Designing a nanobody against a DUF600 protein from Oceanospirillales

The target is a DUF600 domain-containing protein from Oceanospirillales, possibly just one domain of it, and the binder is a 118-residue nanobody.

Target sequence: MNYSKDELMQCICESMADSLPSNWQSAYMQASISGNELDANFRYTDSETETEKPFQPDNCIAPMNAAKELQALMKAEGNTWNTVTVRITSDGKFEVFTQ

Starting nanobody: EVQLQESGGGLVQAGGSLRLSCAASGSRFSIYAMGWYRQAPGKQREVVAVILSTGSTKYVDSVKGRFTISRDNAKNTVYLQMNSLKPEDTAVYYCNVYSLFRREPLEWGKGTLVTVSS

Co-folded model of the target and the binder:
Amino acid sequence: MNYSKDELMQCICESMADSLPSNWQSAYMQASISGNELDANFRYTDSETETEKPFQPDNCIAPMNAAKELQALMKAEGNTWNTVTVRITSDGKFEVFTQ
Amino acid sequence: EVQLQESGGGLVQAGGSLRLSCAASGSRFSIYAMGWYRQAPGKQREVVAVILSTGSTKYVDSVKGRFTISRDNAKNTVYLQMNSLKPEDTAVYYCNVYSLFRREPLEWGKGTLVTVSS
């Protein structure tokens, strides 16, 4: 399991995209990771109504585990955070925000 | 489901250049990784280059500095610019869509032949 940071972020984005309805324009996962406690929430923006709605990936464990791996990689590089937001748009752009 | 079509192959002399294109249809390919692979006669298909949706790239050592992979999500297209071509680059070149999450290719193109003469 030797994915880079970019590959882990790609993995998270793919897992969300696999579970999103066809009428989405953007989506994000916000994960809080403190010790062994993982908490994540998933939301998307409906392209027809332009409103934000919750969603649940079919396998929410995999993107949460990828976020935990990302945290470990970034900590080893000296970048420590407890909260990450991974956001994608339907045109393939993605952003990562850490706190 | 993505359908993939390569183009741009042909015959070129050693030291020359070619640009391969791979057009995707029927899918949101922009979310997934895209790659170029090649298969020489009698050999196994091997990876040449991969590009993530972020734009991050990886290359096999034998093409580093000579080949450049890029993508244009607005056109649903991935490219392979091949410079300083060598006879050992002769192969059928395939593009694919790859899922890092599933750890498997999702779709392959039909291939385009590149022949490099000495």
């Amino acid at each position: 399991m030797n994915y880079s940071k970019d590959e882990l972020m790609q993995c998270i984005c793919e897992s969300m995209a696999d579970s999103l309805p066809s009428n989405w324009q953007s989506a994000y996962m916000q994960a809080s990771i403190s010790g062994n406690e993982l908490d994540a929430n998933f939301r998307y923006t409906d392209s027809e109504t332009e409103t934000e709605k919750p969603f649940q990936p079919d396998n929410c464990i995999a993107p949460m585990n990828a976020a935990k791996e990302l945290q470990a990689l970034m900590k080893a590089e000296g970048n420590t955070w407890n909260t990450v937001t991974v956001r994608i748009t339907s045109d393939g752009k993605f952003e990562v925000f850490t706190q | 489901e993505v359908q993939l079509q390569e183009s741009g192959g042909g015959l070129v002399q050693a030291g020359g250049s070619l640009r391969l294109s791979c057009a995707a249809s029927g899918s949101r390919f922009s979310i997934y990784a895209m790659g170029w692979y090649r298969q020489a006669p009698g050999k196994q298909r091997e990876v040449v280059a991969v590009i993530l949706s972020t734009g991050s790239t990886k290359y096999v050592d034998s093409v580093k500095g000579r080949f450049t992979i890029s993508r244009d999500n607005a056109k649903n297209t991935v490219y392979l610019q091949m410079n300083s071509l060598k006879p050992e680059d002769t192969a059928v070149y395939y593009c694919n869509v790859y899922s890092l999450f599933r750890r498997e290719p999702l779709e392959w193109g039909k291939g385009t032949l590149v022949t490099v003469s000495s």

The site centres on a target helix carrying Asp6, Glu7, Gln10, Glu14 and Asp18, with Tyr3, Trp24 and Phe94 alongside. Numbering is sequential along each chain and follows no antibody scheme. Every structure and binding outcome here is computed, not measured. Each variant is compared with the template, meaning the best design so far.

1. Put simply, Arg28His with Leu52Phe is predicted to make this binder stick much less tightly. In the template, CDR1's Arg28 rests against target Trp24, and CDR2's Leu52 against target Asp6 and Glu7. The variant has no reliable pose, so the effect of either new ring is unknown.

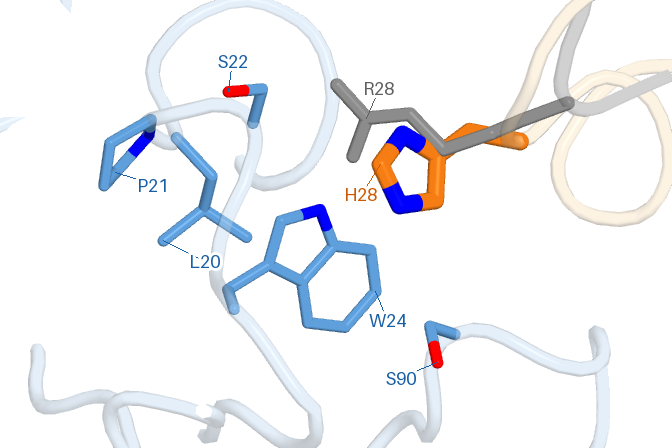
Arg28His near target Ser22, Trp24 and Ser90, with the old side chain gray, the new one orange and target residues blue. Here and below, any dashes link polar atoms that lie close in one sampled model; a bond that most other predictions lack is treated as absent in the text.

2. The Ala33Thr, Phe101Arg, Leu106Lys form is predicted to grip more tightly. In CDR3, Arg101 gives up phenylalanine's contact with target Ala62 but adds a hydrogen bond to Ser15 and a salt bridge to Asp18, which plausibly suits this acidic helix. CDR1's Thr33 hydrogen-bonds to target Gln10, which alanine only grazed. Position 106 makes no lasting contact either way. All three changes enter the template.

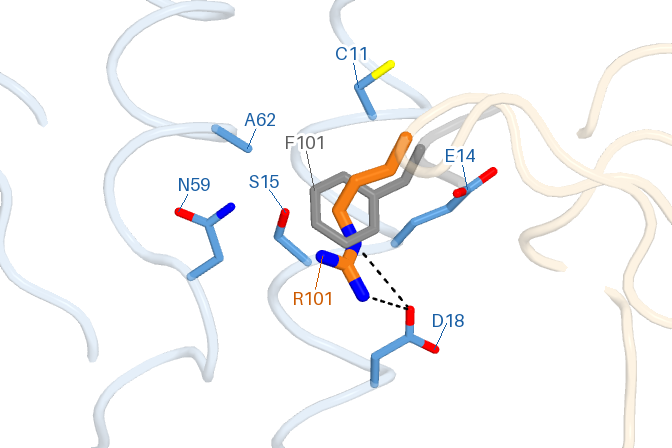
Phe101Arg beside target Cys11, Glu14, Ser15 and Asp18.

3. Variant Arg28Tyr, Lys58Tyr shows a large predicted affinity loss. In this template Arg28 only brushes target Ser90, while CDR2's Lys58 forms a salt bridge with target Glu7. Tyrosine cannot supply that charge, a possible cause, though the variant's placement is too uncertain to check.

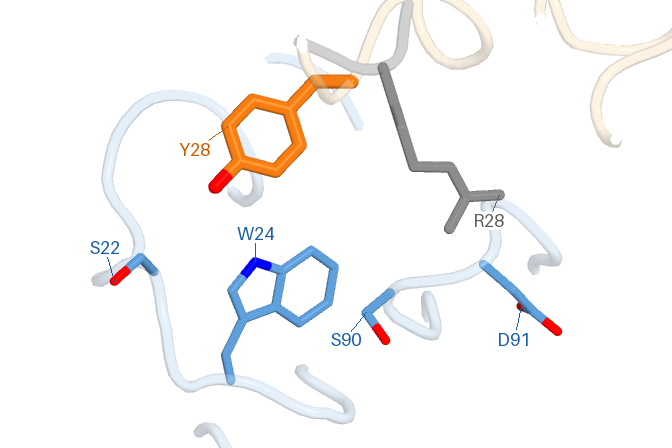
Arg28Tyr, overlaid on the template's pose, near target Ser22, Trp24 and Ser90.

4. Together, Thr33Asn, Arg101Tyr and Arg103Trp make the binder stick far less tightly in the prediction. The template has Thr33 bonded to target Gln10, Arg101 paired with target Asp18, and CDR3's Arg103 bonded to target Tyr3. No dependable pose emerges. Trading two positive charges for bulky rings may be costly against an acidic surface.

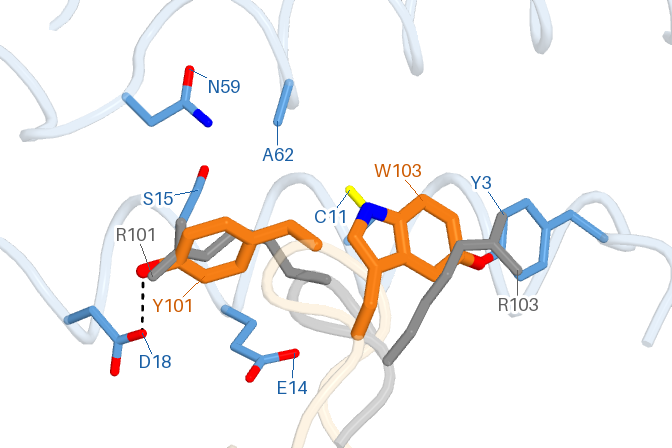
Arg101Tyr and Arg103Trp with target Tyr3, Glu14 and Asp18.

5. The Ile31Arg, Tyr32Gln, Leu52Ala form is expected to grip much less tightly. In the template's CDR1, Ile31 lies against target Glu14 and Ala17, and Tyr32 hydrogen-bonds to target Asp18. Leu52 covers target Asp6 and Glu7. The changes replace nonpolar or aromatic surface at all three places, but without a trustworthy pose the blame cannot be divided.

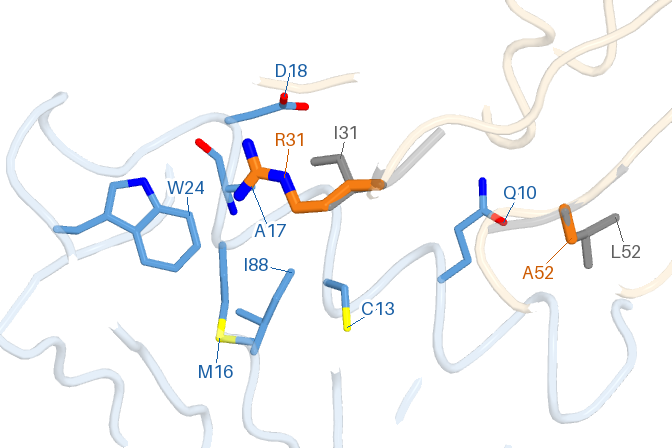
Ile31Arg and Leu52Ala, overlaid on the template's pose, with target Gln10, Cys13, Ala17 and Trp24.

6. Variant Thr33His, Leu100Lys gives a large predicted drop in affinity. The template's Leu100, in CDR3, nestles against target Tyr3, Glu7 and Gln10, with backbone hydrogen bonds to Tyr3 and Glu14. Lysine may fit that spot poorly despite the nearby acids, or histidine may crowd Gln10 where Thr33 bonded to it. The variant cannot be placed reliably enough to tell.

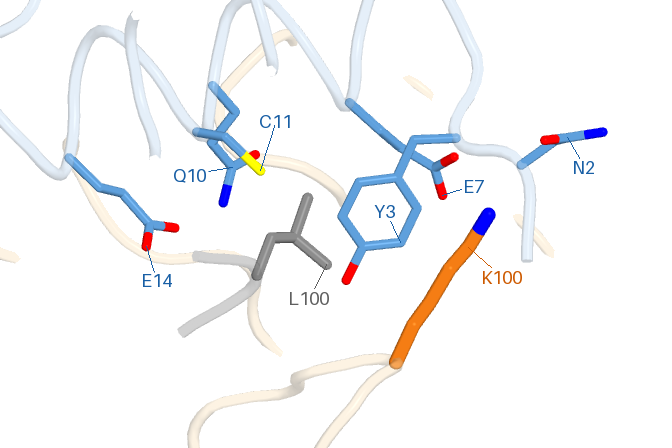
Leu100Lys, overlaid on the template's pose, among target Tyr3, Glu7, Gln10 and Glu14.

7. Put simply, Ile31Leu with Thr33Ala is predicted to make this binder stick much more tightly. Leu31 keeps the backbone hydrogen bond to target Gln10 and the contact with Ala17, but leaves Glu14 for Cys13, Trp24 and Ile88. Its branch sits farther from the backbone than isoleucine's, which may help it fill this hydrophobic patch. Ala33 rests on target Gln10 without threonine's hydrogen bond.

   Nearby, binder Ser27 gains hydrogen bonds to target Ser22 and Trp24, while binder Tyr32 loses its bond to Asp18. Both changes are carried forward, returning position 33 to its original alanine.

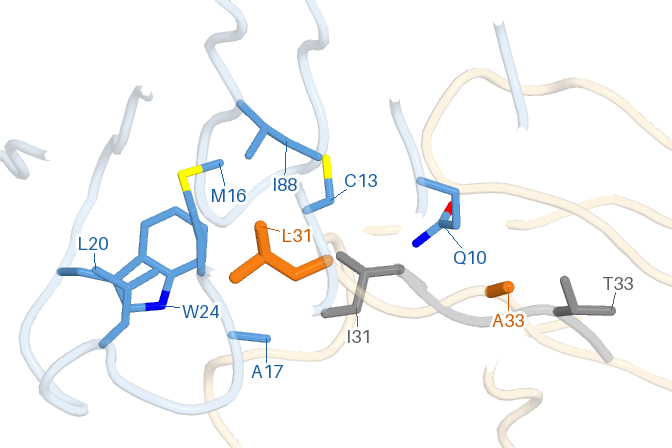
Ile31Leu and Thr33Ala with target Gln10, Cys13, Ala17, Trp24 and Ile88.

8. The Ser30Gly, Leu100Ile, Arg103Glu form has a weaker modelled grip. Glycine lacks the hydroxyl with which CDR1's Ser30 bonds to the backbone of target Thr89 and Ser90, and binder Ser27 loses its contacts too. Ile100 packs much as leucine did but drops the backbone bond to target Tyr3. Glu103 still hydrogen-bonds to Tyr3, though it brings negative charge toward an acidic site. The template stays.

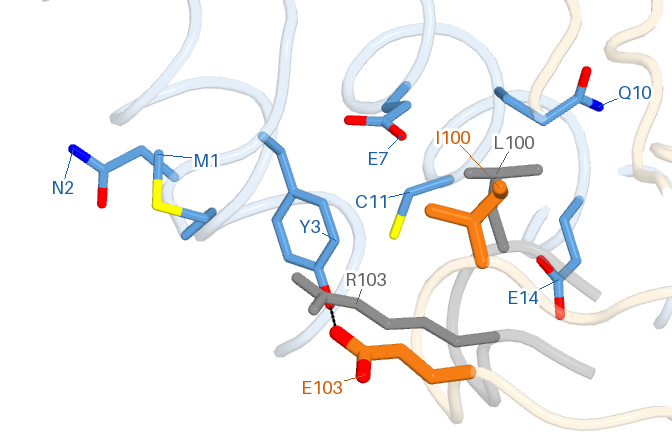
Leu100Ile and Arg103Glu near target Met1, Tyr3, Glu7 and Gln10.

9. Variant Arg28Leu, Ser53Tyr, Lys58Met comes out as a large predicted affinity loss. Arg28 now hydrogen-bonds to the backbone of target Ala17 and Leu20, which leucine's side chain cannot do, and Leu28 lies on Trp24 instead. In CDR2, Tyr53 spreads over target Met9, Cys13 and Phe94 but forfeits serine's side-chain bond to Gln10. Met58 cannot form the salt bridge to target Glu7, and binder Ser27 lets go. Extra packing apparently fails to repay the lost polar contacts.

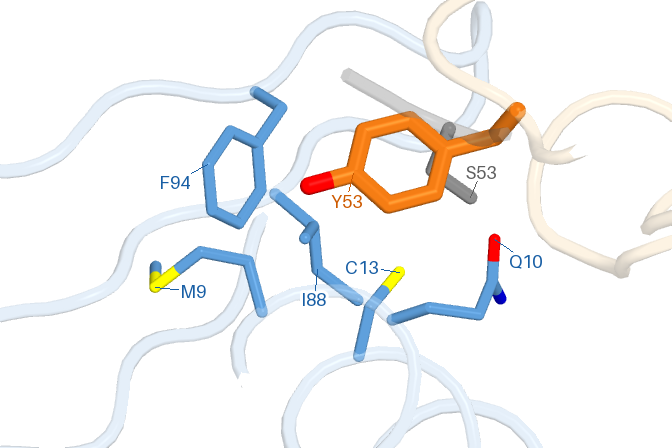
Ser53Tyr beside target Met9, Gln10, Cys13 and Phe94.

10. Combining Ser30Tyr, Ser53Glu and Lys58Ser is predicted to make the binder stick far less tightly. Tyr30 preserves the bonds to target Thr89 and Ser90 and adds packing on Gly92. Glu53 reaches target Phe94 but loses the side-chain bond to Gln10, while Ser58 is too short and lacks the charge to pair with Glu7. Binder Ser27 again disengages. The losses at 53 and 58 echo the previous variant, suggesting that at least one matters.

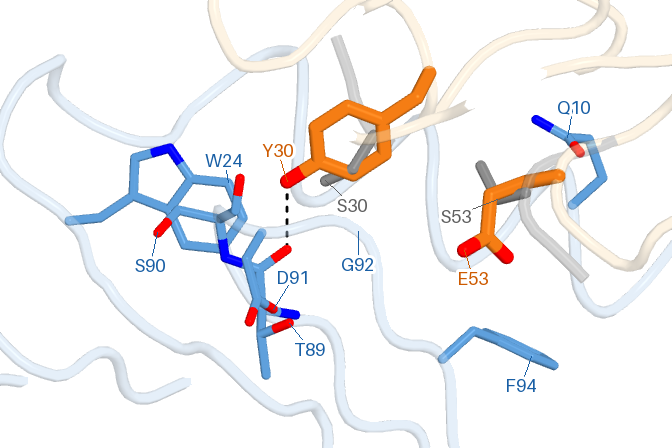
Ser30Tyr and Ser53Glu with target Gln10, Thr89, Ser90 and Phe94.

11. The Leu31Asn, Leu52Tyr form is expected to grip less tightly. Asn31 still touches target Cys13, Ala17 and Trp24 and bonds to the Thr89 backbone, but loses Ile88. Tyr52 gains a hydrogen bond to target Glu7 while leaving Asp6. Binder Tyr32 regains target Asp18, and Ser27 loses its hold. A polar amide is probably a poorer match than leucine for the hydrophobic patch, even with a new hydrogen bond.

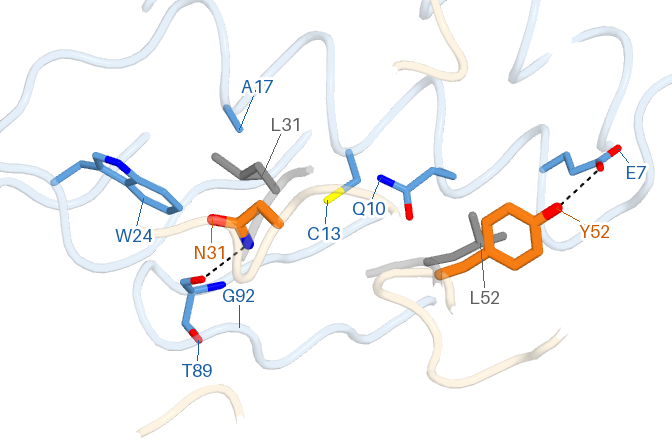
Leu31Asn and Leu52Tyr with target Glu7, Cys13, Trp24 and Thr89.

12. Variant Arg28Lys, Leu100Ile yields a predicted affinity gain. Lys28 keeps arginine's hydrogen bonds to the backbone of target Ala17 and Leu20 and adds packing against Leu20. Ile100 trades side-chain contact with target Tyr3 for Cys11, this time holding its backbone bonds to both Tyr3 and Glu14. Both changes conserve the chemistry and may refine the fit, and both join the template. Ile100 also appeared in variant 8, a reminder that a combined result says little about any one change.

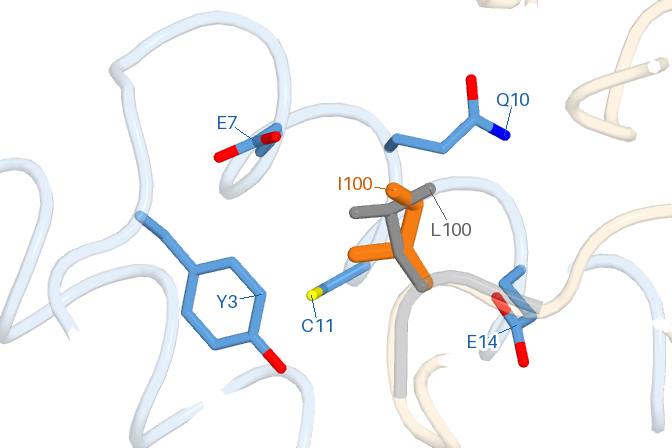
Leu100Ile among target Tyr3, Glu7, Gln10, Cys11 and Glu14.

13. Put simply, Lys28Thr, Leu31Phe and Tyr32Leu make this binder stick much less tightly in the model. The short Thr28 loses the bonds to the backbone of target Ala17 and Leu20. Phe31 retains target Trp24 and Ile88 but shifts from Cys13 and Ala17 toward Thr89, Gly92 and Lys93, perhaps because the ring is too large for leucine's spot. Leu32 only skims the helix where tyrosine rested on target Ala17. Binder Lys106 picks up a salt bridge to target Asp18, apparently too little to compensate.

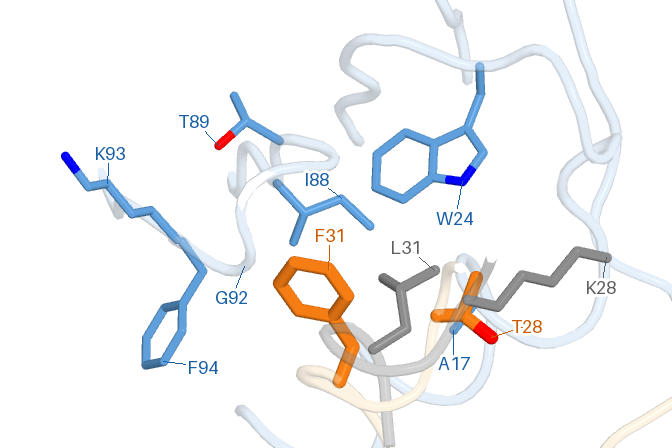
Leu31Phe and Lys28Thr with target Ala17, Trp24, Ile88 and Gly92.

14. The Leu31Pro, Ser99Val, Arg103Lys form has a far weaker predicted grip. Pro31 keeps most of leucine's contacts but misses target Ile88. In CDR3, Val99 has no hydroxyl to replace serine's bond to target Glu14, and Lys103 does not hold arginine's contacts with target Met1 and Tyr3. Binder Ile100 also loses its backbone bond to Tyr3, so both loops seem less well anchored.

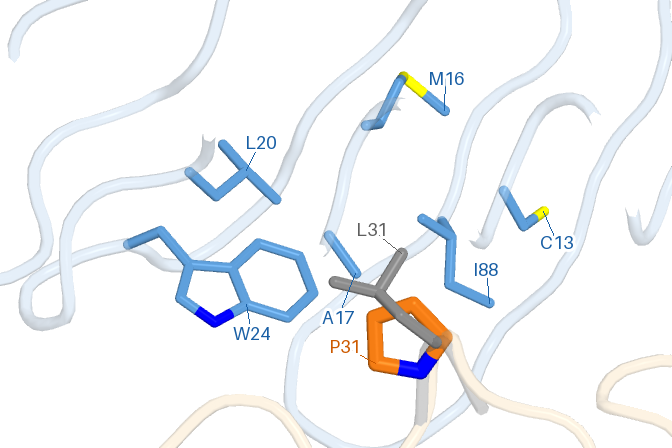
Leu31Pro beside target Cys13, Ala17, Trp24 and Ile88.

15. Variant Ser53Asp, Arg101Lys registers a predicted affinity loss. Asp53 packs against target Cys13 and Ile88 but lacks serine's side-chain bond to Gln10, and it puts a charge beside nonpolar residues. Lys101 keeps the salt bridge to target Asp18 and bonds to Ser15, but drops the salt bridge that Arg101 makes with Glu14 in this template. Arginine's broader charged group may be better at spanning the two acids.

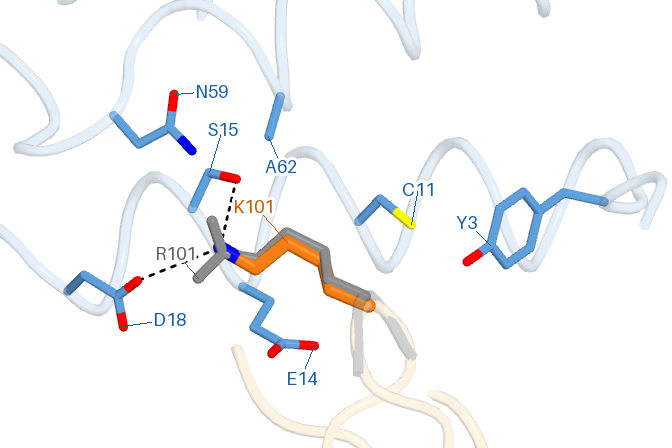
Arg101Lys near target Cys11, Glu14, Ser15 and Asp18.

16. With Ser30Gly and Arg101Phe, the binder is predicted to stick much less tightly. Gly30 again gives up the bonds to target Thr89 and Ser90. Phe101, the starting residue, packs against target Cys11 and Ala62 but cannot pair with Glu14 or Asp18. Its backbone bonds to target Tyr3, which binder Ile100 releases. Binder Lys106 reaches target Asp18, yet the result is consistent with a preference for arginine at 101.

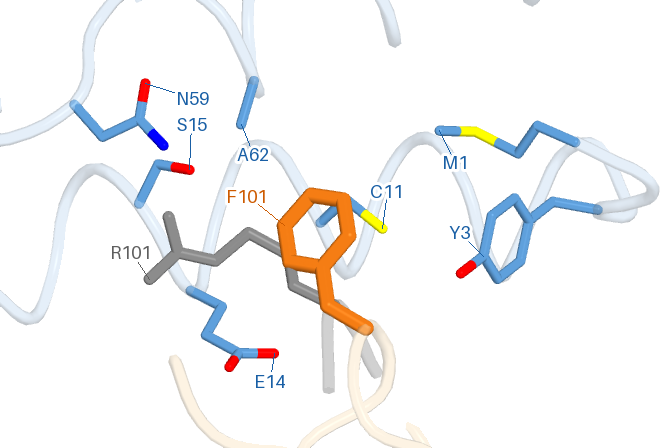
Arg101Phe with target Tyr3, Cys11, Glu14 and Ala62.

The best design overall is variant 12, which differs from the start by Arg28Lys, Ile31Leu, Leu100Ile, Phe101Arg and Leu106Lys. It has a confidently modelled interface and is predicted to bind far more tightly than the starting nanobody.

Final sequence: EVQLQESGGGLVQAGGSLRLSCAASGSKFSLYAMGWYRQAPGKQREVVAVILSTGSTKYVDSVKGRFTISRDNAKNTVYLQMNSLKPEDTAVYYCNVYSIRRREPKEWGKGTLVTVSS

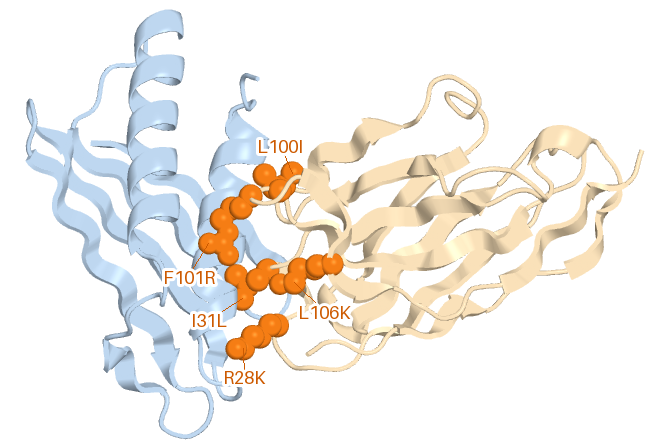
The whole final complex, with the target pale blue, the binder pale orange and side chains that differ from the start as orange spheres.

So what does this target want? No change was tested alone, so these preferences are inferences. The predictions favor medium-sized aliphatic side chains at two binder positions: leucine at 31, in the patch formed by target Cys13, Ala17, Trp24 and Ile88, and isoleucine or leucine at 100, against target Glu7 and Gln10. They favor positive charge where it has a specific partner, with Arg101 between target Glu14 and Asp18, Lys58 at Glu7, and Lys28 at the backbone of Ala17 and Leu20.

Small hydroxyl side chains supply much of the rest: binder Ser27 at target Ser22, Ser30 at Thr89 and Ser90, Ser53 at Gln10, Thr54 and Ser56 at Asp6, and Ser99 at Glu14. The models also support keeping binder Ala33, Leu52 and Arg103.

The predictions disfavor variants that bring aromatic rings to binder positions 28, 31, 52, 53, 58 or 101, acids to 53 or 103, or glycine to 30. Above all, avoid trading an established salt bridge or serine hydrogen bond for extra bulk.